User: The target is an SCP2 domain-containing protein from Brachyspira: MQISNQEKEELLNRKYKETKENIKVKISNILTGIENINIEITPFDIIVKIKDEIIIRASLDIHKKISIKYSYEKIYLTDNIDDVKFDLYRNIFNAFDLLRKDNIKNKVSKILEEDIFIFHDFIFDTLAA

The starting antibody Fv, numbered sequentially along each chain, is: VH: QVQLVQSGAEVKKPGSSVKVSCKASGYTFSKSFMHWVRQAPGQGLEWIGYILPRYGRIEYNQKFKDKATITADESTNTAYMELSSLRSEDTAVYYCARRRRGVLYWGQGTLVTVSS VL: DIQMTQSPSTLSASVGDRVTITCSASSSVSYVHWYQQKPGKAPKLLIYTTSNLHSGVPARFSGSGSGTEFTLTISSLQPDDFATYYCHQVYFGRSTFGQGTKVEVK

This is the structural model for those sequences.
């Protein structure tokens, strides 16, 4: 069944908005006490941020293999943390303290792995319709 | 230009304690991680822990959690590591190390010898 | 905890030999660093982030690898290269070193 280009655009815009909010709620419920969690999403990536700092990137490659990268190296390798970012970095450290626990990390990873596939397939199924 | 100068060698009796110092220069001490690493005679390197002085953030290797206490004095740009209840197995060279852009800069090491 | 295992523990070689040291991680890591240590001296950085030579390190040193397997290679061993070598990884701010590889005169 074919749908119009305008109908496709409306479906895609709604799906982007709903998916971002759904993932944000799920991650925030697992990373308790962590403020300013934001989600960016593409058909190939889910990016979890605290404010403007990327903490997790889940990616789907051209072979449909999933990789999840945690940006802890950037924070733990920093050599001069700006005082104006003190509360931000404390919040990020708290998030990584939780994510170092295997049960927390596995719950987050499972959400990101599942939702990236669902979102990717929805986007490409809609475009093909 | 980064320089880490450690306190001199120590000879201690079992059951006593020792406090090793590491004075830093050439970078912003308070806002950077300072690590401690030990090397027993003829052995490899073992990570003890780190401090981020301004934030008061300290992490330990679980093996050393009850042995070592890491502190820092921002006014003198000096990190400290105290070893308690010394035993002969604590005989080692203790290094402070600072990381910048993935690169560790090591102090000269402090030999702590524990003997009767 | 991520364990780092170096191979071999000791390596006897002659000047001019190609030397390869392997570092294996118990689970996947993003990268490793390599240090050289001579007796009575602090460790010295050779290679950071798997393959980048530190300033002043001779071009005969190279590093490679990914995932759980990493290598340090000395293409033509020189007298100054007889030393102990360590790999190093970091995970959530926590460091682990390999047990070391001593490269000694044959």
């Amino acid at each position: 069944m074919q749908i119009s280009n305008q109908e496709k655009e409306e479906l895609l815009n709604r799906k982007y908005k709903e998916t971002k909010e759904n993932i944000k709620v799920k991650i925030s419920n697992i990373l308790t006490g962590i403020e300013n969690i934001n989600i960016e999403i593409t058909p190939f990536d889910i990016i979890v941020k605290i404010k403007d700092e990327i903490i997790i990137r889940a990616s789907l490659d051209i072979h449909k293999k999933i990789s999840i990268k945690y940006s802890y190296e950037k924070i733990y390798l920093t050599d001069n943390i700006d005082d104006v970012k003190f509360d931000l970095y404390r919040n990020i450290f708290n998030a990584f303290d939780l994510l170092r626990k295997d049960n927390i990390k596995n719950k987050v990873s499972k959400i990101l792995e599942e939702d990236i596939f669902i979102f990717h397939d929805f986007i490409f199924d809609t475009l093909a319709a | 230009q980064v320089q880490l100068v450690q306190s001199g060698a120590e000879v201690k009796k079992p059951g006593s304690s020792v406090k090793v110092s590491c004075k830093a220069s050439g970078y912003t001490f308070s806002k950077s991680f300072m690590h401690w690493v030990r090397q027993a005679p003829g052995q490899g390197l073992e990570w003890i822990g780190y401090i981020l002085p301004r934030y008061g953030r300290i992490e330990y290797n679980q093996k050393f959690k009850d042995k070592a206490t890491i502190t820092a004095d921002e006014s003198t740009n000096t990190a400290y590591m105290e070893l308690s209840s010394l035993r002969s197995e604590d005989t080692a060279v203790y290094y402070c190390a600072r990381r910048r852009r993935g690169v560790l800069y090591w102090g000269q090491g402090t030999l702590v010898t524990v003997s009767s | 905890d991520i364990q780092m295992t170096q191979s071999p523990s000791t390596l006897s070689a002659s000047v001019g030999d190609r030397v390869t040291i392997t570092c294996s991680a118990s689970s996947s890591v993003s990268y490793v660093h390599w240090y050289q240590q001579k007796p009575g001296k602090a460790p010295k950085l050779l290679i950071y982030t798997t393959s980048n030579l530190h300033s002043g390190v001779p071009a005969r040193f190279s590093g490679s690898g990914s995932g759980t397997e990493f290598t340090l290679t000395i293409s033509s061993l020189q007298p100054d290269d007889f030393a102990t070598y360590y790999c190093h990884q970091v995970y959530f701010g926590r460091s682990t070193f390999g047990q070391g590889t001593k490269v000694e005169v044959k």

Model: All structures and binding changes here are predicted, not measured.

User: Up, down or flat: how do heavy-chain Tyr50Gln and light-chain Tyr91Pro affect predicted binding?

Model: Sharply down. Tyr50 only grazes target Tyr76, while Tyr91 packs against target Tyr72 and hydrogen-bonds to Lys105. Proline cannot make that bond and may distort the loop, but the candidate has no reliable pose to confirm this.

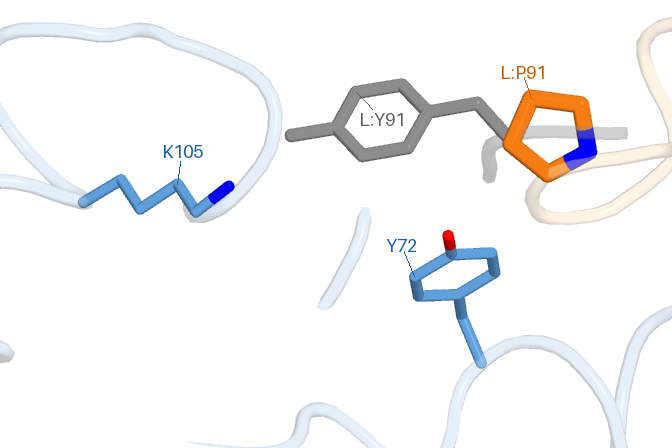
Light-chain Tyr91Pro overlaid on the earlier pose, old side chain gray and new orange, with target Tyr72 and Lys105 in blue. Each close-up shows one of several predicted models, with close polar atoms joined by dashes; the discussion ignores those that don't recur across predictions.

User: Are heavy-chain Thr28Ala and light-chain Arg94Gln deleterious?

Model: No, they are predicted neutral, so the starting design remains the incumbent. Either residue at 28 merely brushes target Asn80. Gln94 keeps the packing against target Arg100 and removes a like-charge pairing, without evident benefit.

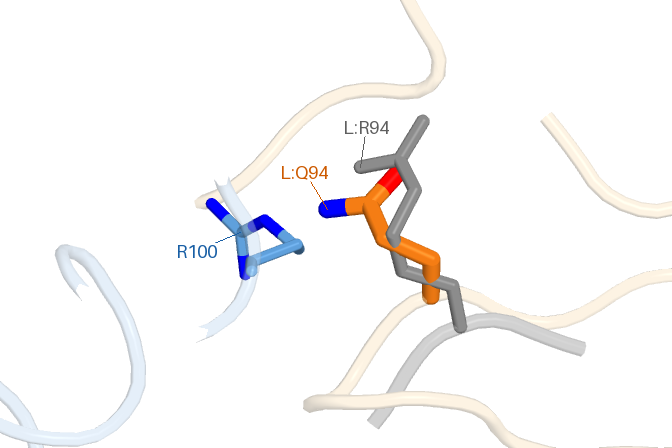
Light-chain Arg94Gln beside target Arg100.

User: Is the candidate with heavy-chain Arg57Lys and light-chain Tyr31Trp the better binder?

Model: No, predicted worse. Arg57 lies against target Phe93 and forms a salt bridge with Asp97; Tyr31 rests on target Glu73. Shorter reach or extra bulk could disturb these contacts, though the new pose is uncertain.

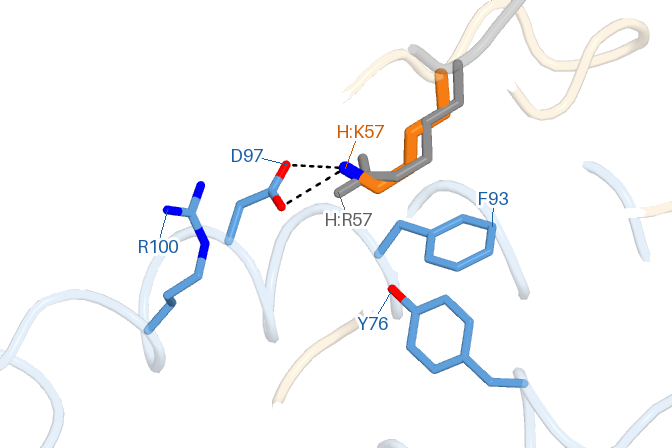
Heavy-chain Arg57Lys near target Phe93, Asp97 and Arg100.

User: Quick check on heavy-chain Ser32Leu with light-chain Tyr91Lys: gain, loss or wash?

Model: A predicted loss. Leucine lacks the hydroxyl that bonds to the backbone of target Asp79, and lysine lacks the ring that meets target Tyr72. Without a dependable pose, either is a plausible cause.

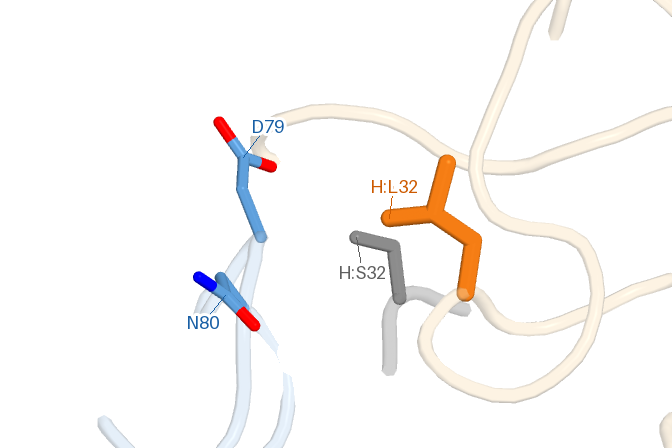
Heavy-chain Ser32Leu beside target Asp79 and Asn80.

User: How does heavy-chain Arg54Ile with Arg100Ser rank against the incumbent?

Model: Above it in predicted binding, so both edits carry forward. Position 54 trades a salt bridge with target Asp83 for packing against Ile81 and Phe86, a hydrophobic patch that plausibly suits isoleucine. Ser100 holds target Asp79 by a hydrogen bond instead of a salt bridge. Heavy-chain Tyr55 also gains a bond to the backbone of target Phe86. Neither edit can be credited alone.

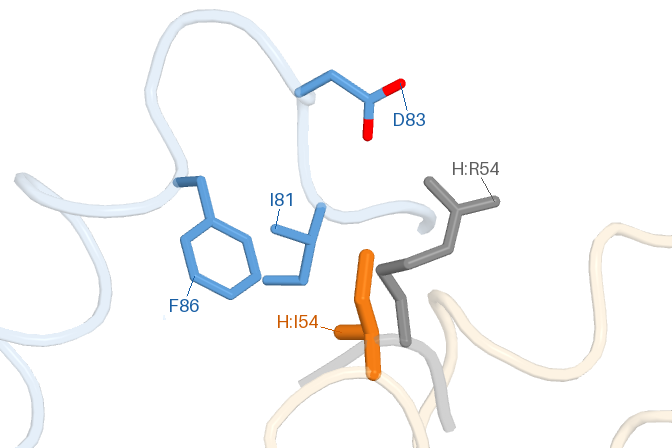
Heavy-chain Arg54Ile among target Ile81, Asp83 and Phe86.

User: Up, down or flat for light-chain Val90Ser with Phe92Arg?

Model: Flat in the prediction, so the incumbent stays. Ser90 gives up a marginal contact. Arg92 still touches target Tyr72 but loses Phe96 and Arg100. A new hydrogen bond from heavy-chain Arg57 to target Tyr76 may compensate.

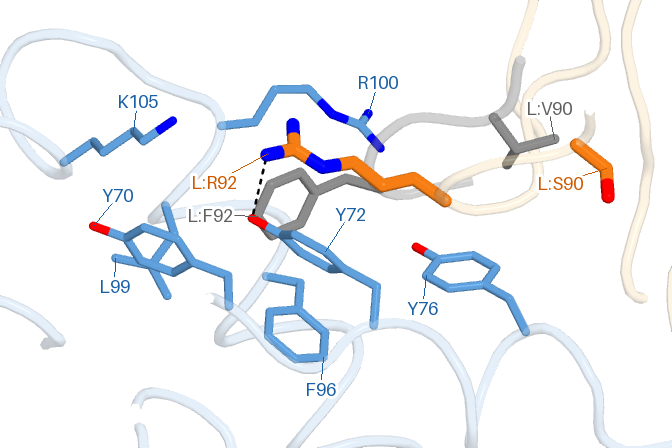
Light-chain Val90Ser and Phe92Arg near target Tyr72, Phe96 and Arg100.

User: Do heavy-chain Leu52Trp and light-chain Tyr91Arg harm predicted binding?

Model: Yes, severely. Leu52 sits against target Ile81 and Phe93, where tryptophan may be too large, and arginine replaces the ring meeting target Tyr72. The candidate cannot be placed confidently.

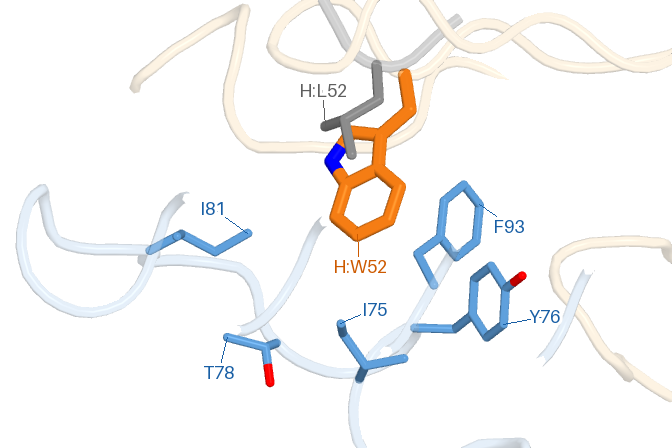
Heavy-chain Leu52Trp near target Tyr76, Ile81 and Phe93.

User: Do heavy-chain Gly102His and light-chain Phe92Asp make a better binder?

Model: Yes, predicted better, and this becomes the incumbent. His102 packs against target Leu77, which glycine hardly reaches. Asp92 gives up packing with target Tyr72 and Phe96 for a salt bridge to Arg100 and a backbone hydrogen bond with Glu73. Pairing with that arginine may outweigh repulsion from the glutamate, although the histidine could also contribute.

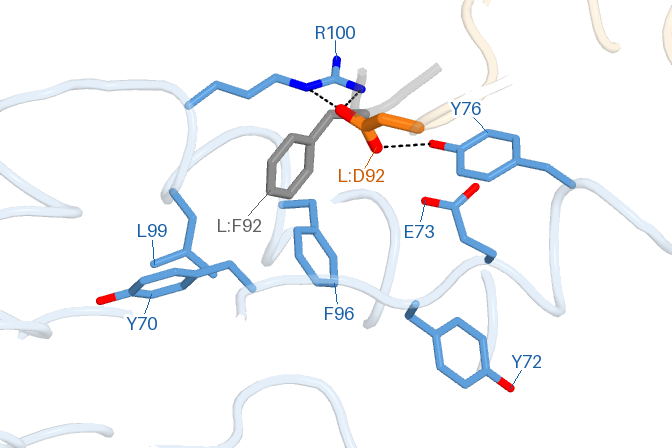
Light-chain Phe92Asp among target Tyr72, Glu73, Phe96 and Arg100.

User: Gain, loss or wash for heavy-chain Lys31His with Ile54Trp?

Model: A large predicted loss, with no trustworthy pose. Mostly neutral histidine probably forfeits the salt bridge to target Asp83, and tryptophan may crowd target Ile81 and Phe86, where isoleucine fits.

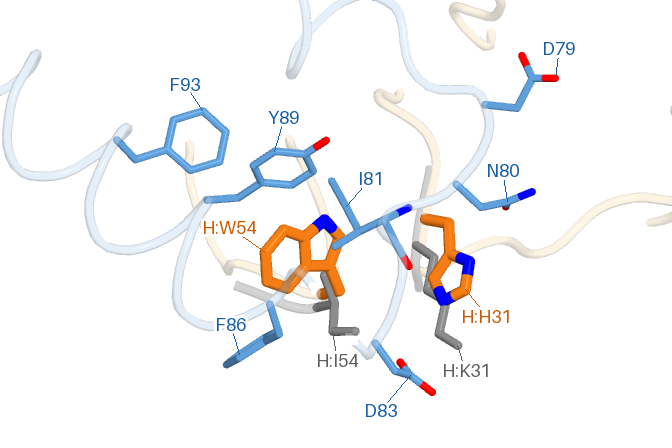
Heavy-chain Lys31His and Ile54Trp overlaid on the earlier pose near target Ile81, Asp83 and Phe86.

User: Where does heavy-chain Phe33Ile with Leu52Tyr rank?

Model: Far below the incumbent in predicted binding. Ile33 still meets target Tyr76, but Tyr52 loses target Ile81, keeping only Phe93. Heavy-chain Ser32 also loses its hydrogen bonds to target Asp79 and Asn80, suggesting that the altered packing shifts its loop.

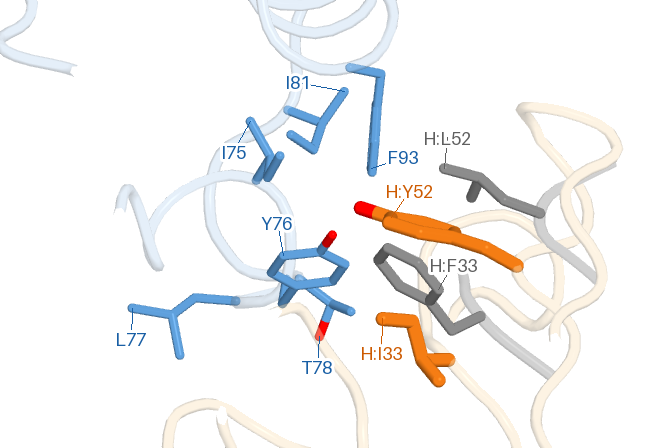
Heavy-chain Phe33Ile and Leu52Tyr near target Tyr76, Ile81 and Phe93.

User: Is predicted binding up, down or flat with heavy-chain Ile54Val and Arg57Lys?

Model: Far down. The smaller valine keeps target Phe86 but loses Ile81. Lys57 retains arginine's contacts, including the salt bridge to target Asp97, and adds Tyr76. These modest changes do not fully explain such a drop.

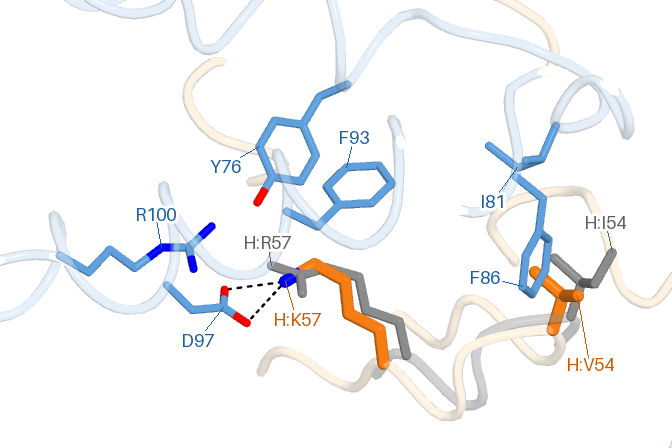
Heavy-chain Ile54Val and Arg57Lys near target Ile81, Phe86, Phe93 and Asp97.

User: Are heavy-chain Arg57Gln and Arg101Lys deleterious?

Model: Yes, strongly so in the prediction. The arginines form salt bridges with target Asp97 and Asp79, respectively. Glutamine removes one charge and lysine shortens the other's reach, which may weaken both links, but the pose is unresolved.

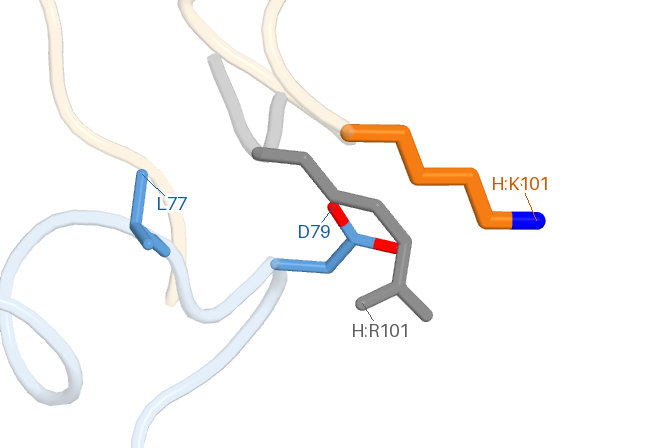
Heavy-chain Arg101Lys overlaid on the earlier pose beside target Leu77 and Asp79.

User: Is the candidate with heavy-chain His102Gly and Val103Leu the better binder?

Model: Yes, predicted better, and it becomes the incumbent. Restoring glycine drops the packing against target Leu77, and neither residue at 103 makes lasting target contact. The effect may be indirect, through loop shape: heavy-chain Arg98 gains a hydrogen bond to the backbone of target Asp79, and heavy-chain Arg99 gains one to that of target Tyr76, also packing against it.

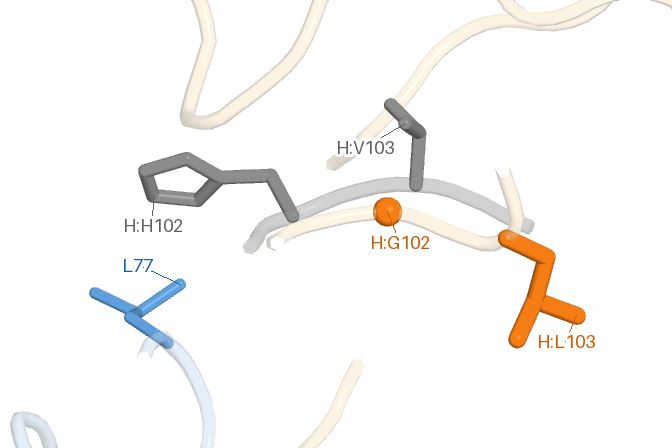
Heavy-chain His102Gly and Val103Leu with target Leu77.

User: Heavy-chain Arg57Glu with light-chain Gly93Arg: gain, loss or wash?

Model: A large predicted loss. Glutamate would face target Asp97 with a like charge, and arginine adds bulk where glycine skims target Tyr76. Both explanations are tentative, since no convincing pose emerges.

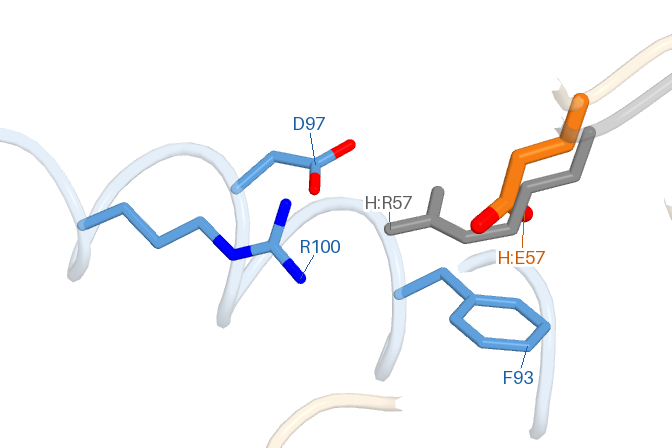
Heavy-chain Arg57Glu overlaid on the earlier pose near target Phe93, Asp97 and Arg100.

User: How should heavy-chain Lys31His with Tyr55Phe be ranked?

Model: Far below the incumbent, as modelled. His31 keeps the backbone pairing with target Ile81 but loses the Asp83 salt bridge. Phe55 preserves the ring packing but lacks the hydroxyl that bonds to the backbone of target Phe86. One or both polar links probably matter.

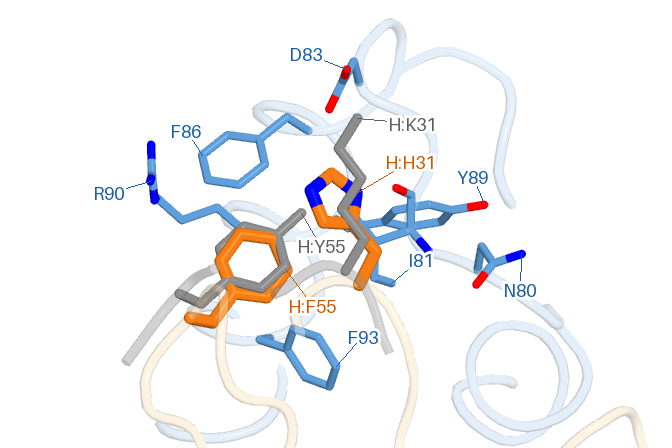
Heavy-chain Lys31His and Tyr55Phe near target Ile81, Asp83 and Phe86.

User: Up, down or flat for heavy-chain Ile54Gln with Arg101Tyr?

Model: Predicted binding is steeply down. Polar glutamine seems a poor match for target Ile81 and Phe86. Arg101 has only glancing contacts in the incumbent, though tyrosine could disturb its loop. The candidate's placement is uncertain.

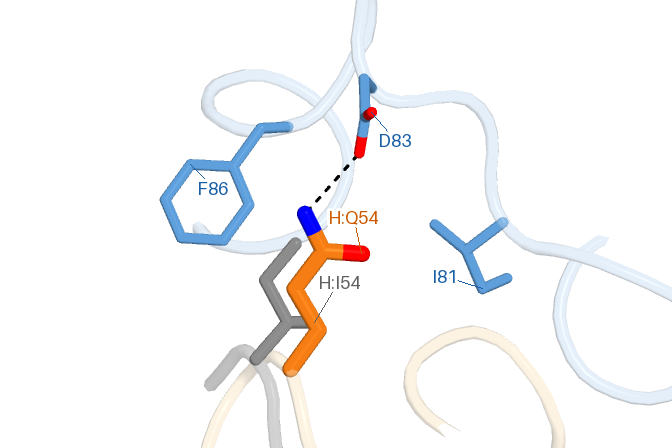
Heavy-chain Ile54Gln among target Ile81, Asp83 and Phe86.

User: Are heavy-chain Lys31Ile and Arg99Gly deleterious to predicted binding?

Model: Yes, severely. Isoleucine cannot form the salt bridge with target Asp83, and glycine removes the side chain bonding to the target backbone at Ile75, Tyr76 and Thr78. Either could be responsible, and there is no reliable pose to consult.

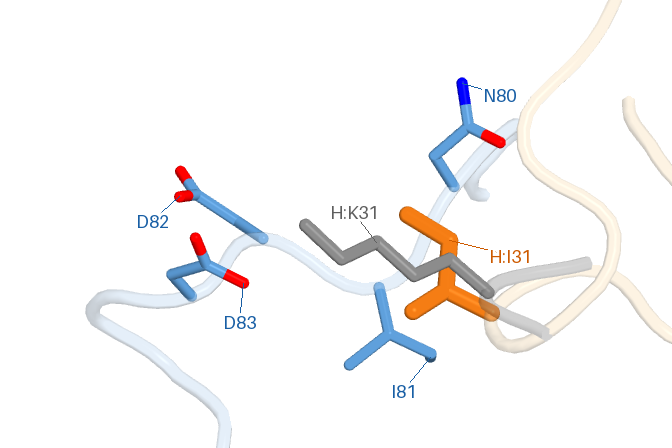
Heavy-chain Lys31Ile overlaid on the earlier pose near target Ile81 and Asp83.

User: Which design is best overall?

Model: The one carrying heavy-chain Arg54Ile, Arg100Ser and Val103Leu with light-chain Phe92Asp. It is predicted to bind far better than the start, with a confidently modelled interface: VH: QVQLVQSGAEVKKPGSSVKVSCKASGYTFSKSFMHWVRQAPGQGLEWIGYILPIYGRIEYNQKFKDKATITADESTNTAYMELSSLRSEDTAVYYCARRSRGLLYWGQGTLVTVSS VL: DIQMTQSPSTLSASVGDRVTITCSASSSVSYVHWYQQKPGKAPKLLIYTTSNLHSGVPARFSGSGSGTEFTLTISSLQPDDFATYYCHQVYDGRSTFGQGTKVEVK

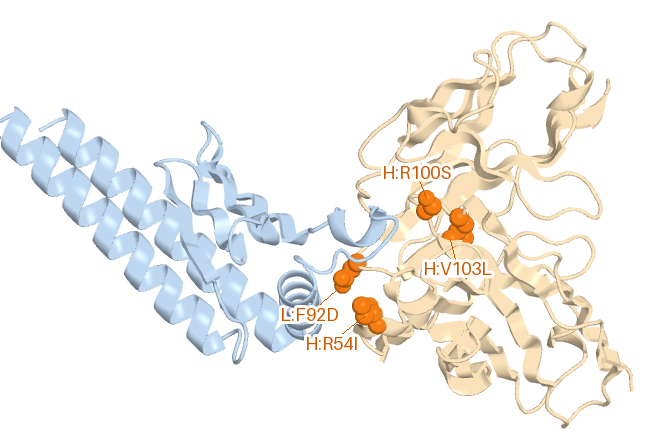
The final complex, target pale blue and binder pale orange, with side chains that differ from the start as orange spheres.

User: What does this target want from a binder?

Model: The predictions favor closely fitted hydrophobic side chains over target Ile81, Phe86 and Phe93, supplied by heavy-chain Leu52, Ile54 and Tyr55, with heavy-chain Phe33 against target Tyr76.

Around that patch they favor complementary charges: heavy-chain Lys31 and Arg57 for target Asp83 and Asp97, and heavy-chain Glu59 and light-chain Asp92 for target Arg100. Heavy-chain Ser32, Arg98, Arg99 and Ser100 provide hydrogen bonds along the target from Ile75 to Asn80.

They disfavor large aromatics at heavy-chain 52, and bulkier, smaller or polar replacements for heavy-chain Ile54. Candidates replacing heavy-chain Lys31, Arg57 (even with lysine) or light-chain Tyr91 consistently rank lower. Because the edits come in pairs, each single-position preference remains an inference.